Let's start with the target, a Tdi1 domain-containing immunity protein of the type VI secretion system from Lysobacter capsici. Immunity proteins of this kind protect bacteria from toxins that they or their kin deliver. The sequence used here may be one domain of a longer protein.

Target sequence: MRMSLFKTFLERYGEPSPARKPDAAELTAAAKHLPDELIEFFRDHGVGQYENGLFRTVTPTWAKPLAEAWGEPRAADSIFLVDAFGSFIYRDGEENHLVNVWSDTRIELFPEVTDVFDAQLCDPGFLKNIMLRPAFRAASKRLGPLADDECFGFFPAIALGGDGSVESLRKVKVREHLALLAQL

The binder was a 69-residue miniprotein, two helices joined by a loop.

Starting design: SKIERLQRRLERFDEDEKRLDELIERVYERNGGDISKFPAAFSRLDAAKRYMEVMREQYEARLKALEAE

In silico complex, binder last:
């Protein structure tokens, strides 16, 4: 049933754009912590942006500095998705976790990676309420697209008394943003 | 075991919800108890909390089903 894995996700989103094919070293490193079906998905479709950059698949090697900046050692070798606000998904053993950086919370996701992709990433409520798709669209219109090392961040941060408005969003360097939020 | 893993996940939900509740309370206090001043911040935090509750309910239902097995 390998061909049915990720089917809903692929029908909904297609291929990532822009995308890149991970090299063999990246895939070998990822295979130590991520399940085989996700490694095959990365090999077959690459990693890259979906929904004009609302979220993107990444390799753990590429994303390691983000885990370090946030101070989450359990994510250091297992981040496979980052959203437009710098939140990220990592796998710890048989469990998937979303680190929601603007609310300083961790959200437990479905334990099967294929269910994360086919159900949660395809759920309009998740996209609206957790990935903040309306705010992303408004910020992108006002500020333009994000570079690979950027995210949108509330300024001031909600944790510091920011009002959480779309107007308070700025483009920031994602690594620096995560390091700042982790100190709060 | 499957039951033990689900129990640990439910404990993590308790920790994570407590952190979010503490943030919501700080934001509420900064607004003098008036959520209408920063409706976007409260709406975003409340939506995150509701999603965590949905996930907790799914894990609780799964644990109950396995225990009844």
């Amino acid at each position: 049933m390998r061909m049915s894995l990720f089917k809903t996700f692929l029908e909904r989103y297609g291929e990532p754009s822009p995308a890149r094919k991970p090299d063999a070293a990246e895939l070998t490193a990822a295979a130590k912590h991520l399940p085989d079906e996700l490694i095959e998905f990365f090999r077959d479709h690459g990693v890259g942006q979906y929904e004009n950059g609302l979220f993107r698949t990444v390799t753990p090697t590429w994303a390691k500095p983000l885990a370090e900046a946030w101070g989450e050692p359990r994510a250091a070798d297992s981040i496979f998705l980052v959203d437009a606000f710098g939140s990220f998904i990592y796998r710890d053993g048989e469990e998937n976790h979303l680190v929601n950086v603007w609310s300083d919370t961790r959200i437990e996701l479905f334990p099967e990676v294929t269910d994360v992709f086919d159900a949660q990433l395809c759920d309009p409520g998740f996209l609206k309420n957790i990935m903040l798709r309306p705010a992303f669209r408004a910020a992108s219109k006002r500020l333009g697209p994000l570079a690979d090392d950027e995210c949108f961040g509330f300024f001031p941060a909600i944790a510091l008394g920011g009002d959480g408005s779309v107007e308070s969003l700025r483009k920031v360097k994602v690594r620096e943003h995560l390091a700042l939020l982790a100190q709060l | 075991s499957k039951i033990e893993r689900l129990q640990r996940r439910l404990e993590r939900f308790d920790e994570d919800e407590k952190r979010l509740d503490e943030l919501i309370e700080r934001v509420y206090e900064r607004n003098g108890g008036d959520i209408s001043k920063f409706p976007a911040a409260f709406s975003r935090l409340d939506a995150a909390k509701r999603y965590m509750e949905v996930m907790r309910e799914q894990y609780e239902a799964r644990l109950k089903a396995l225990e009844a097995e």

Everything that follows, structures and binding changes alike, is a model's prediction; none of it was observed in an experiment.

How did the starting design sit? Its first helix ran along a strongly charged stretch of the target. Binder residues Arg5 and Arg9 paired with target Glu94 and Glu95, Asp16 with Arg106, and Arg19 with Asp104. Phe13 lay against Glu108, and Leu20 and Leu23 covered Thr105, Ser103 and Ala159. Phe38, in the loop, touched target Asp163. On the second helix, Ala41 shared a backbone-to-backbone hydrogen bond with Asp163, and Tyr51 settled among Ile107, Phe126 and Ile130. Each step below changed the working design, the best one so far.

Step 1: A47I

Let's talk about A47I, a swap on the second helix. It was predicted to hurt binding to the target. Ala47 was a small side chain resting against the target's Asn129, and Ile47 kept that same contact. Two neighbors even picked up new ones, Tyr59 with Glu108 and Arg62 with Pro111. So nothing visible was lost. One possible reason is that a bulky, greasy side chain suits polar Asn129 poorly. Ala47 stayed.

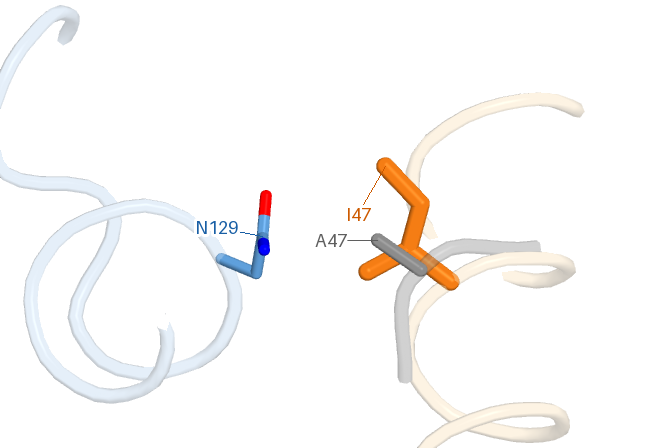
Close-up of A47I beside target Asn129, with the old side chain in gray, the new one in orange and the target's residues in blue. Throughout, dashed lines are the polar contacts of just the one model drawn; the discussion ignores those that don't recur across predictions.

Step 2: L20A

Next came L20A on the first helix. Adding it to the binder was expected to make binding no different. Leu20 had covered the target's Thr105; the much smaller Ala20 only grazed Thr105 and Asp104. Around it the contacts reshuffled: Val27 reached Ile158, while Arg30 lost its hydrogen bond to the backbone of Ala159. The gains and losses may simply have evened out, which would suggest that Leu20 was not carrying much by itself. The working design kept Leu20.

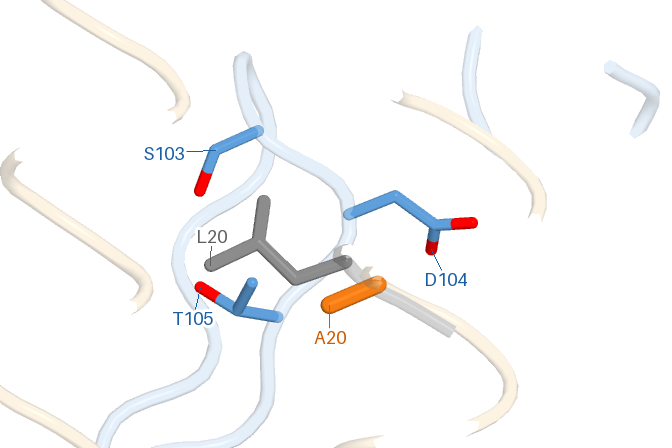
Close-up of L20A, with target residues Ser103, Asp104 and Thr105.

Step 3: L23W

One turn further along that helix, the swap was L23W. With it, predicted binding came out weaker than for the working design. Leu23 had nestled against the target's Ser103 and Ala159. Trp23 held both and added Asp104 and Ile158, so it touched more of the target, not less. Meanwhile Phe13 let go of Glu108, and Leu45 let go of Ile158. Perhaps the large ring system was too big for the space and cost its neighbors their fit. Leu23 stayed.

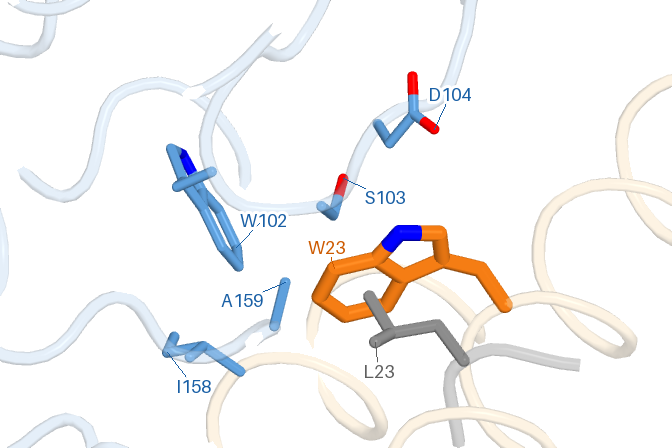
Close-up of L23W, with target residues Trp102, Ser103, Asp104, Ile158 and Ala159.

Step 4: R19W

Then R19W, also on the first helix. This variant was predicted to bind the target less avidly than the working design. Arg19 had formed a salt bridge with the target's Asp104 and a hydrogen bond to that residue's backbone. Trp19 still hydrogen-bonded to Asp104 and lay against it, but it had no positive charge to offer. A bulky aromatic side chain is probably a poor partner for an acidic residue, though one swap can't separate lost charge from added bulk. Arg19 was kept.

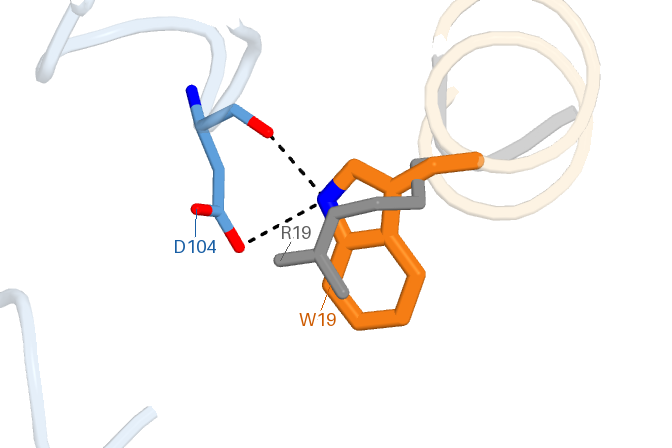
Close-up of R19W at target Asp104.

Step 5: A41L

Now to the start of the second helix, and A41L. Predicted affinity for the target after this swap: sharply reduced. Ala41 sat right against the target's Asp163 and shared a backbone-to-backbone hydrogen bond with it. For Leu41 the model could not settle on a reliable placement, so there are no new contacts to compare. The likely reason is size: leucine is considerably larger than alanine, and this spot was already close-fitting. Ala41 remained.

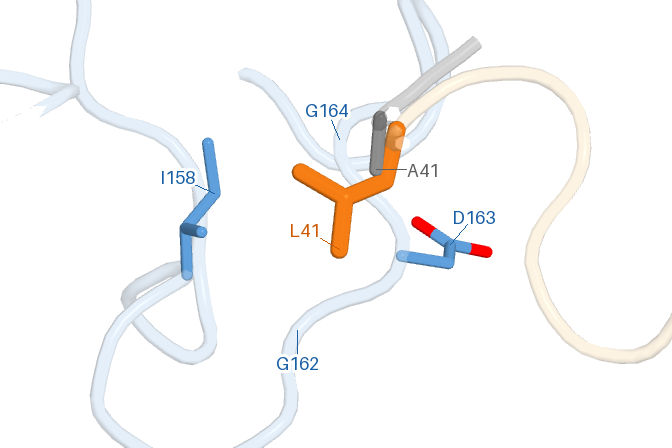
Close-up of A41L, with target residues Ile158, Gly162, Asp163 and Gly164.

Step 6: R19S

Back to position 19, this time with R19S. Within the binder, this change was not predicted to alter affinity for the target. Ser19 was too short to keep a steady contact, so both the salt bridge and the hydrogen bond to Asp104 disappeared, and Asp16 lost its contact with Arg106. Yet the prediction hardly moved. Set beside R19W, this suggests that the salt bridge contributed little, and that tryptophan's trouble was more its bulk than the missing charge. Arg19 stayed in the working design.

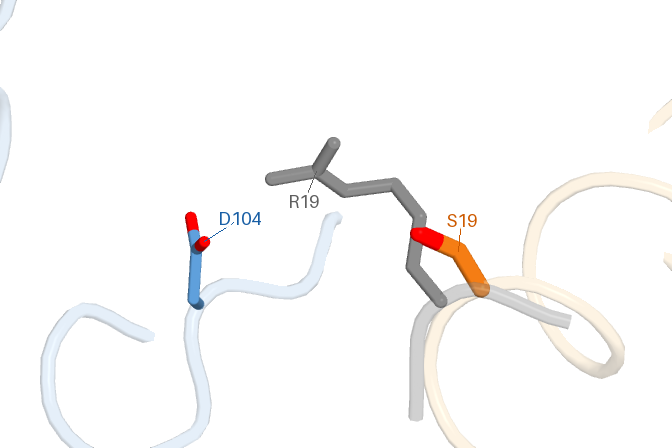
Close-up of R19S at target Asp104.

Step 7: A41P

Let's talk about A41P, a second swap at position 41. It was predicted to hurt binding badly. Once again Ala41's contacts with the target's Asp163 were at stake, and once again the model found no placement it could trust. Proline is known for disturbing helices, and its backbone cannot hydrogen-bond as fully as alanine's, so the backbone link to Asp163 may have been at risk. The working design kept Ala41.

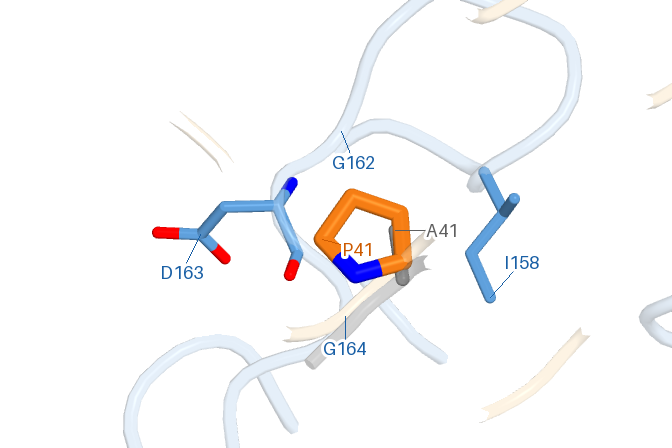
Close-up of A41P, with target residues Ile158, Gly162, Asp163 and Gly164.

Step 8: R12K

The next swap, R12K, exchanged one positive side chain for another on the first helix. Adding it was expected to make binding no different. Arg12 had rested against the target's Glu108, with the like charge of Arg106 uncomfortably near. Lys12 kept Glu108 and gained a salt bridge with Glu95, while Arg9 picked up a hydrogen bond to the backbone of Glu94. On paper that looks like a gain, but the prediction didn't register one, perhaps because the charge itself was unchanged. Arg12 stayed.

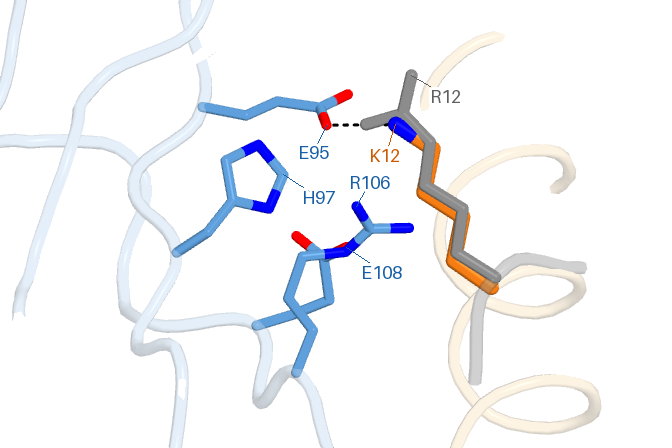
Close-up of R12K, with target residues Glu95, His97, Arg106 and Glu108.

Step 9: Y51R

On the second helix, the swap was Y51R. With it, predicted binding came out far weaker than for the working design. Tyr51 had been surrounded by the target's Ile107, Phe126 and Ile130, with a hydrogen bond to Gln120 as well. No dependable position emerged for Arg51. The inference here is fairly simple: a charged side chain is costly to bury among greasy ones, where tyrosine's aromatic ring is at home. Tyr51 was kept.

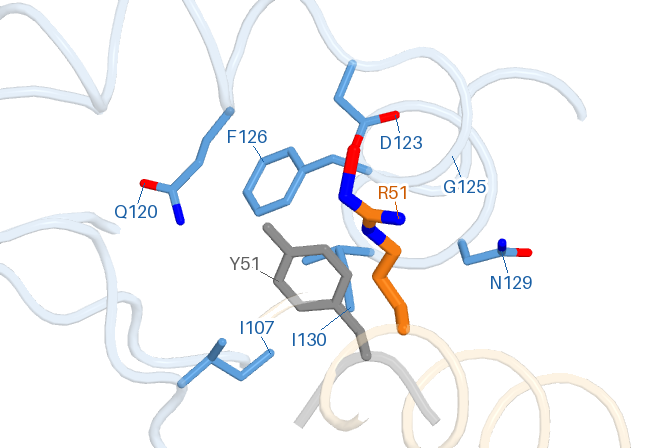
Close-up of Y51R, with target residues Ile107, Gln120, Asp123, Gly125, Phe126, Asn129 and Ile130.

Step 10: F13Q

Then came F13Q, in the middle of the first helix. This variant was predicted to bind the target much more avidly than the working design. Phe13 had lain against the target's Glu108, while Gln13 made only a passing contact with it. Elsewhere, Asp16 gained a hydrogen bond from its own backbone to Thr105, and Leu45 shifted from Ile158 to Trp102. A greasy ring beside a charged glutamate is a poor match, and a polar side chain probably sits more easily there. Still, the contacts alone don't account for so large a gain. F13Q was carried forward into the working design.

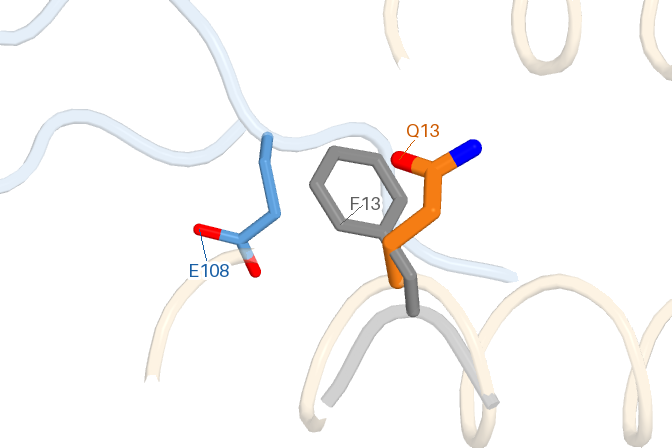
Close-up of F13Q at target Glu108.

Step 11: D16Q

With Gln13 in place, the next swap was D16Q, one turn along. Predicted affinity for the target after it: improved. Asp16 had a salt bridge with the target's Arg106, but it also sat near Glu108, another negative charge. Gln16 gave up the salt bridge, stayed against Arg106 and hydrogen-bonded to its backbone. Gln13 now hydrogen-bonded to the backbone of Glu108 too. Removing the clash of like charges may have been worth more than the salt bridge. D16Q joined F13Q in the working design.

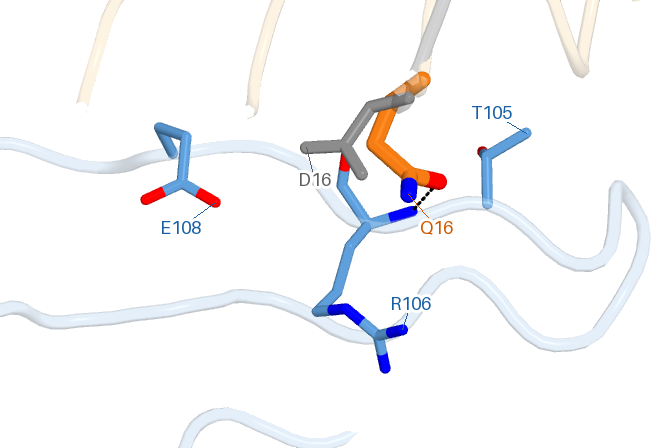
Close-up of D16Q, with target residues Thr105, Arg106 and Glu108.

Step 12: Q7K

Q7K was a swap near the beginning of the first helix. Within the binder, it was not predicted to alter affinity for the target. Gln7 had no steady contact with the target, and neither did Lys7. With nothing in reach, a new charge had little to act on. Gln7 stayed.

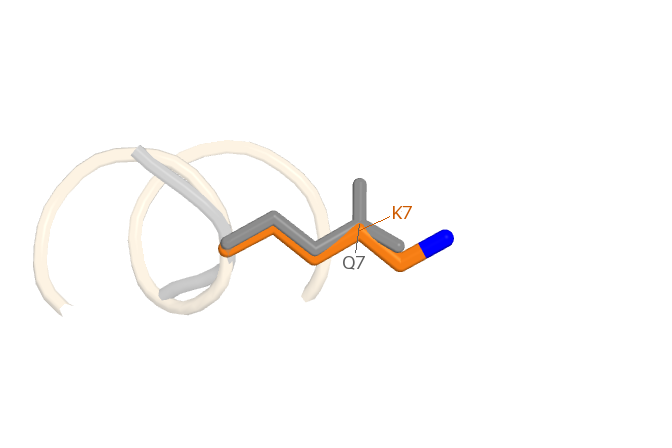
Close-up of Q7K, where no target residue is near enough to be drawn.

Step 13: A40K

Let's talk about A40K, at the start of the second helix. It wasn't predicted to change binding to the target. Ala40 had touched the target's Gly164; Lys40 touched Gly164 and Ser165, and Leu45 gained Ser103. Neither glycine nor serine carries a charge for lysine to pair with, which may be why the longer side chain brought no benefit. Ala40 was kept.

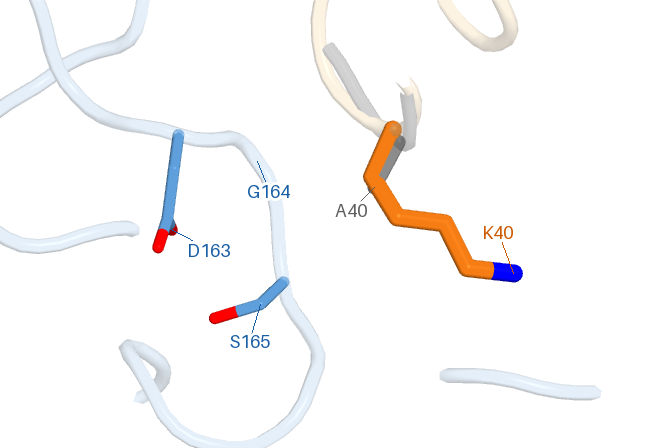
Close-up of A40K, with target residues Asp163, Gly164 and Ser165.

Step 14: F38N

In the loop between the helices, the swap was F38N. Adding it was expected to make binding no different. Phe38 had leaned on the target's Asp163, and Asn38 did the same with a smaller, polar side chain. Apparently this edge of the interface didn't depend on an aromatic ring. Phe38 remained.

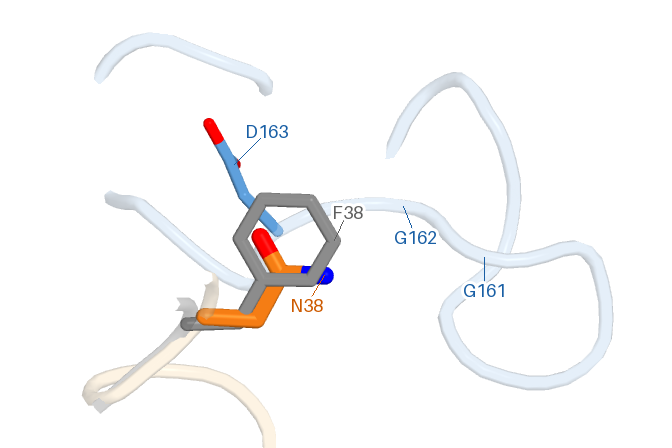
Close-up of F38N, with target residues Gly161, Gly162 and Asp163.

Step 15: A47N

Position 47 came up again with A47N. With this swap, predicted binding came out about equal to that of the working design. Like Ala47, Asn47 rested against the target's Asn129; the one loss was Met52's contact with Thr105. Where isoleucine had been predicted to hurt, polar asparagine was tolerated, which fits the idea that greasy bulk was the problem here. Ala47 stayed.

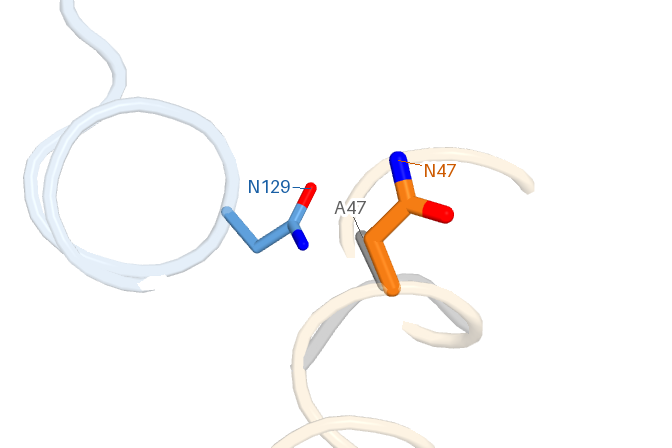
Close-up of A47N at target Asn129.

Step 16: F38L

Back in the loop, the swap was F38L. This variant was predicted to bind the target about as well as the working design. Leu38 lost its steady contact with Asp163, but neighbors stepped in: Pro39 touched Asp163, and Ala40 formed a backbone-to-backbone hydrogen bond with it. That may have covered the loss. Phe38 was kept.

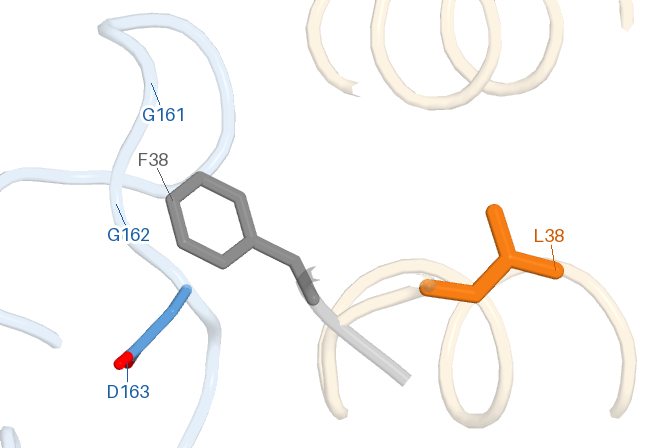
Close-up of F38L, with target residues Gly161, Gly162 and Asp163.

Step 17: R12N

Finally, R12N. Predicted affinity for the target after it: unchanged. By now Arg12 formed salt bridges with the target's Glu95 and Glu108. Asn12 lost both and only rested against Glu108. As with R12K, the prediction didn't follow the salt bridges, perhaps because other arginines nearby still faced those acidic residues. Arg12 stayed.

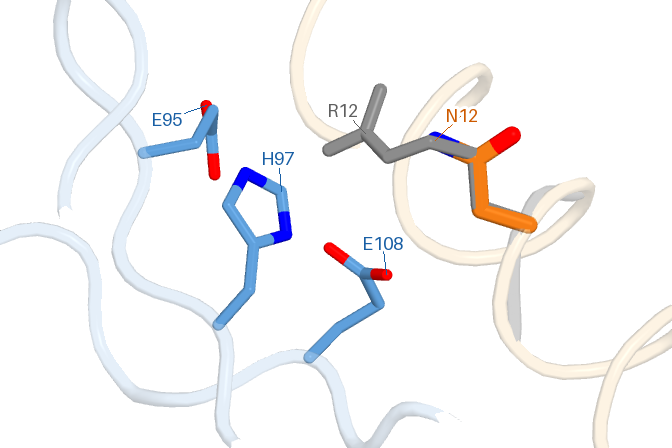
Close-up of R12N, with target residues Glu95, His97 and Glu108.

Where it ended up

The best design was the start plus two swaps, F13Q and D16Q, and it was predicted to bind far better than the start.

Final design: SKIERLQRRLERQDEQEKRLDELIERVYERNGGDISKFPAAFSRLDAAKRYMEVMREQYEARLKALEAE

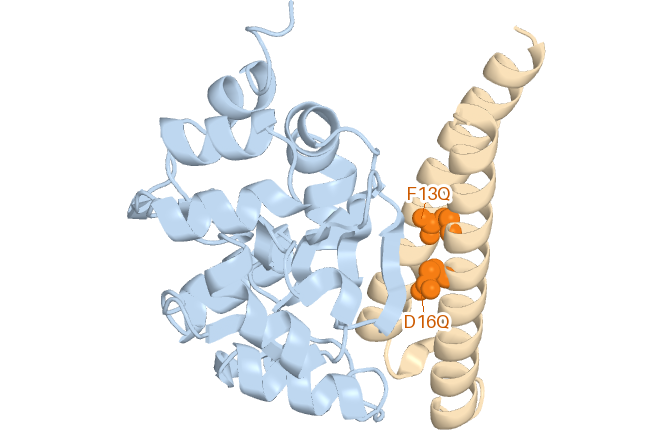
The whole final complex, target in pale blue and binder in pale orange, with the side chains that differ from the start as orange spheres.

So what does this target want from a binder, as far as the predictions go? Along its charged strand, they favor polar, uncharged side chains at binder positions 13 and 16, facing Glu108 and Arg106. Only glutamine was tried at each, and D16Q was tested only with Gln13 already there, so its value without that partner is unknown.

Two positions on the second helix look hard to change. Position 41, against Asp163, favors small alanine; both leucine and proline were predicted to be very costly. Position 51 favors tyrosine's aromatic ring among Ile107, Phe126 and Ile130, and arginine there is one to avoid.

Bulk is the other warning. Tryptophan was predicted to hurt at positions 19 and 23, as was isoleucine at 47, even though each kept contact with the target. Position 47 accepted alanine or asparagine.

Elsewhere there was freedom. Position 12 took arginine, lysine or asparagine; 19 took arginine or serine; 20 took leucine or alanine; 38 took phenylalanine, asparagine or leucine; and 40 took alanine or lysine. That leaves one last lesson: in these predictions, adding a contact or a salt bridge didn't reliably mean tighter binding. What seemed to matter more was whether a side chain's size and polarity suited its neighbors.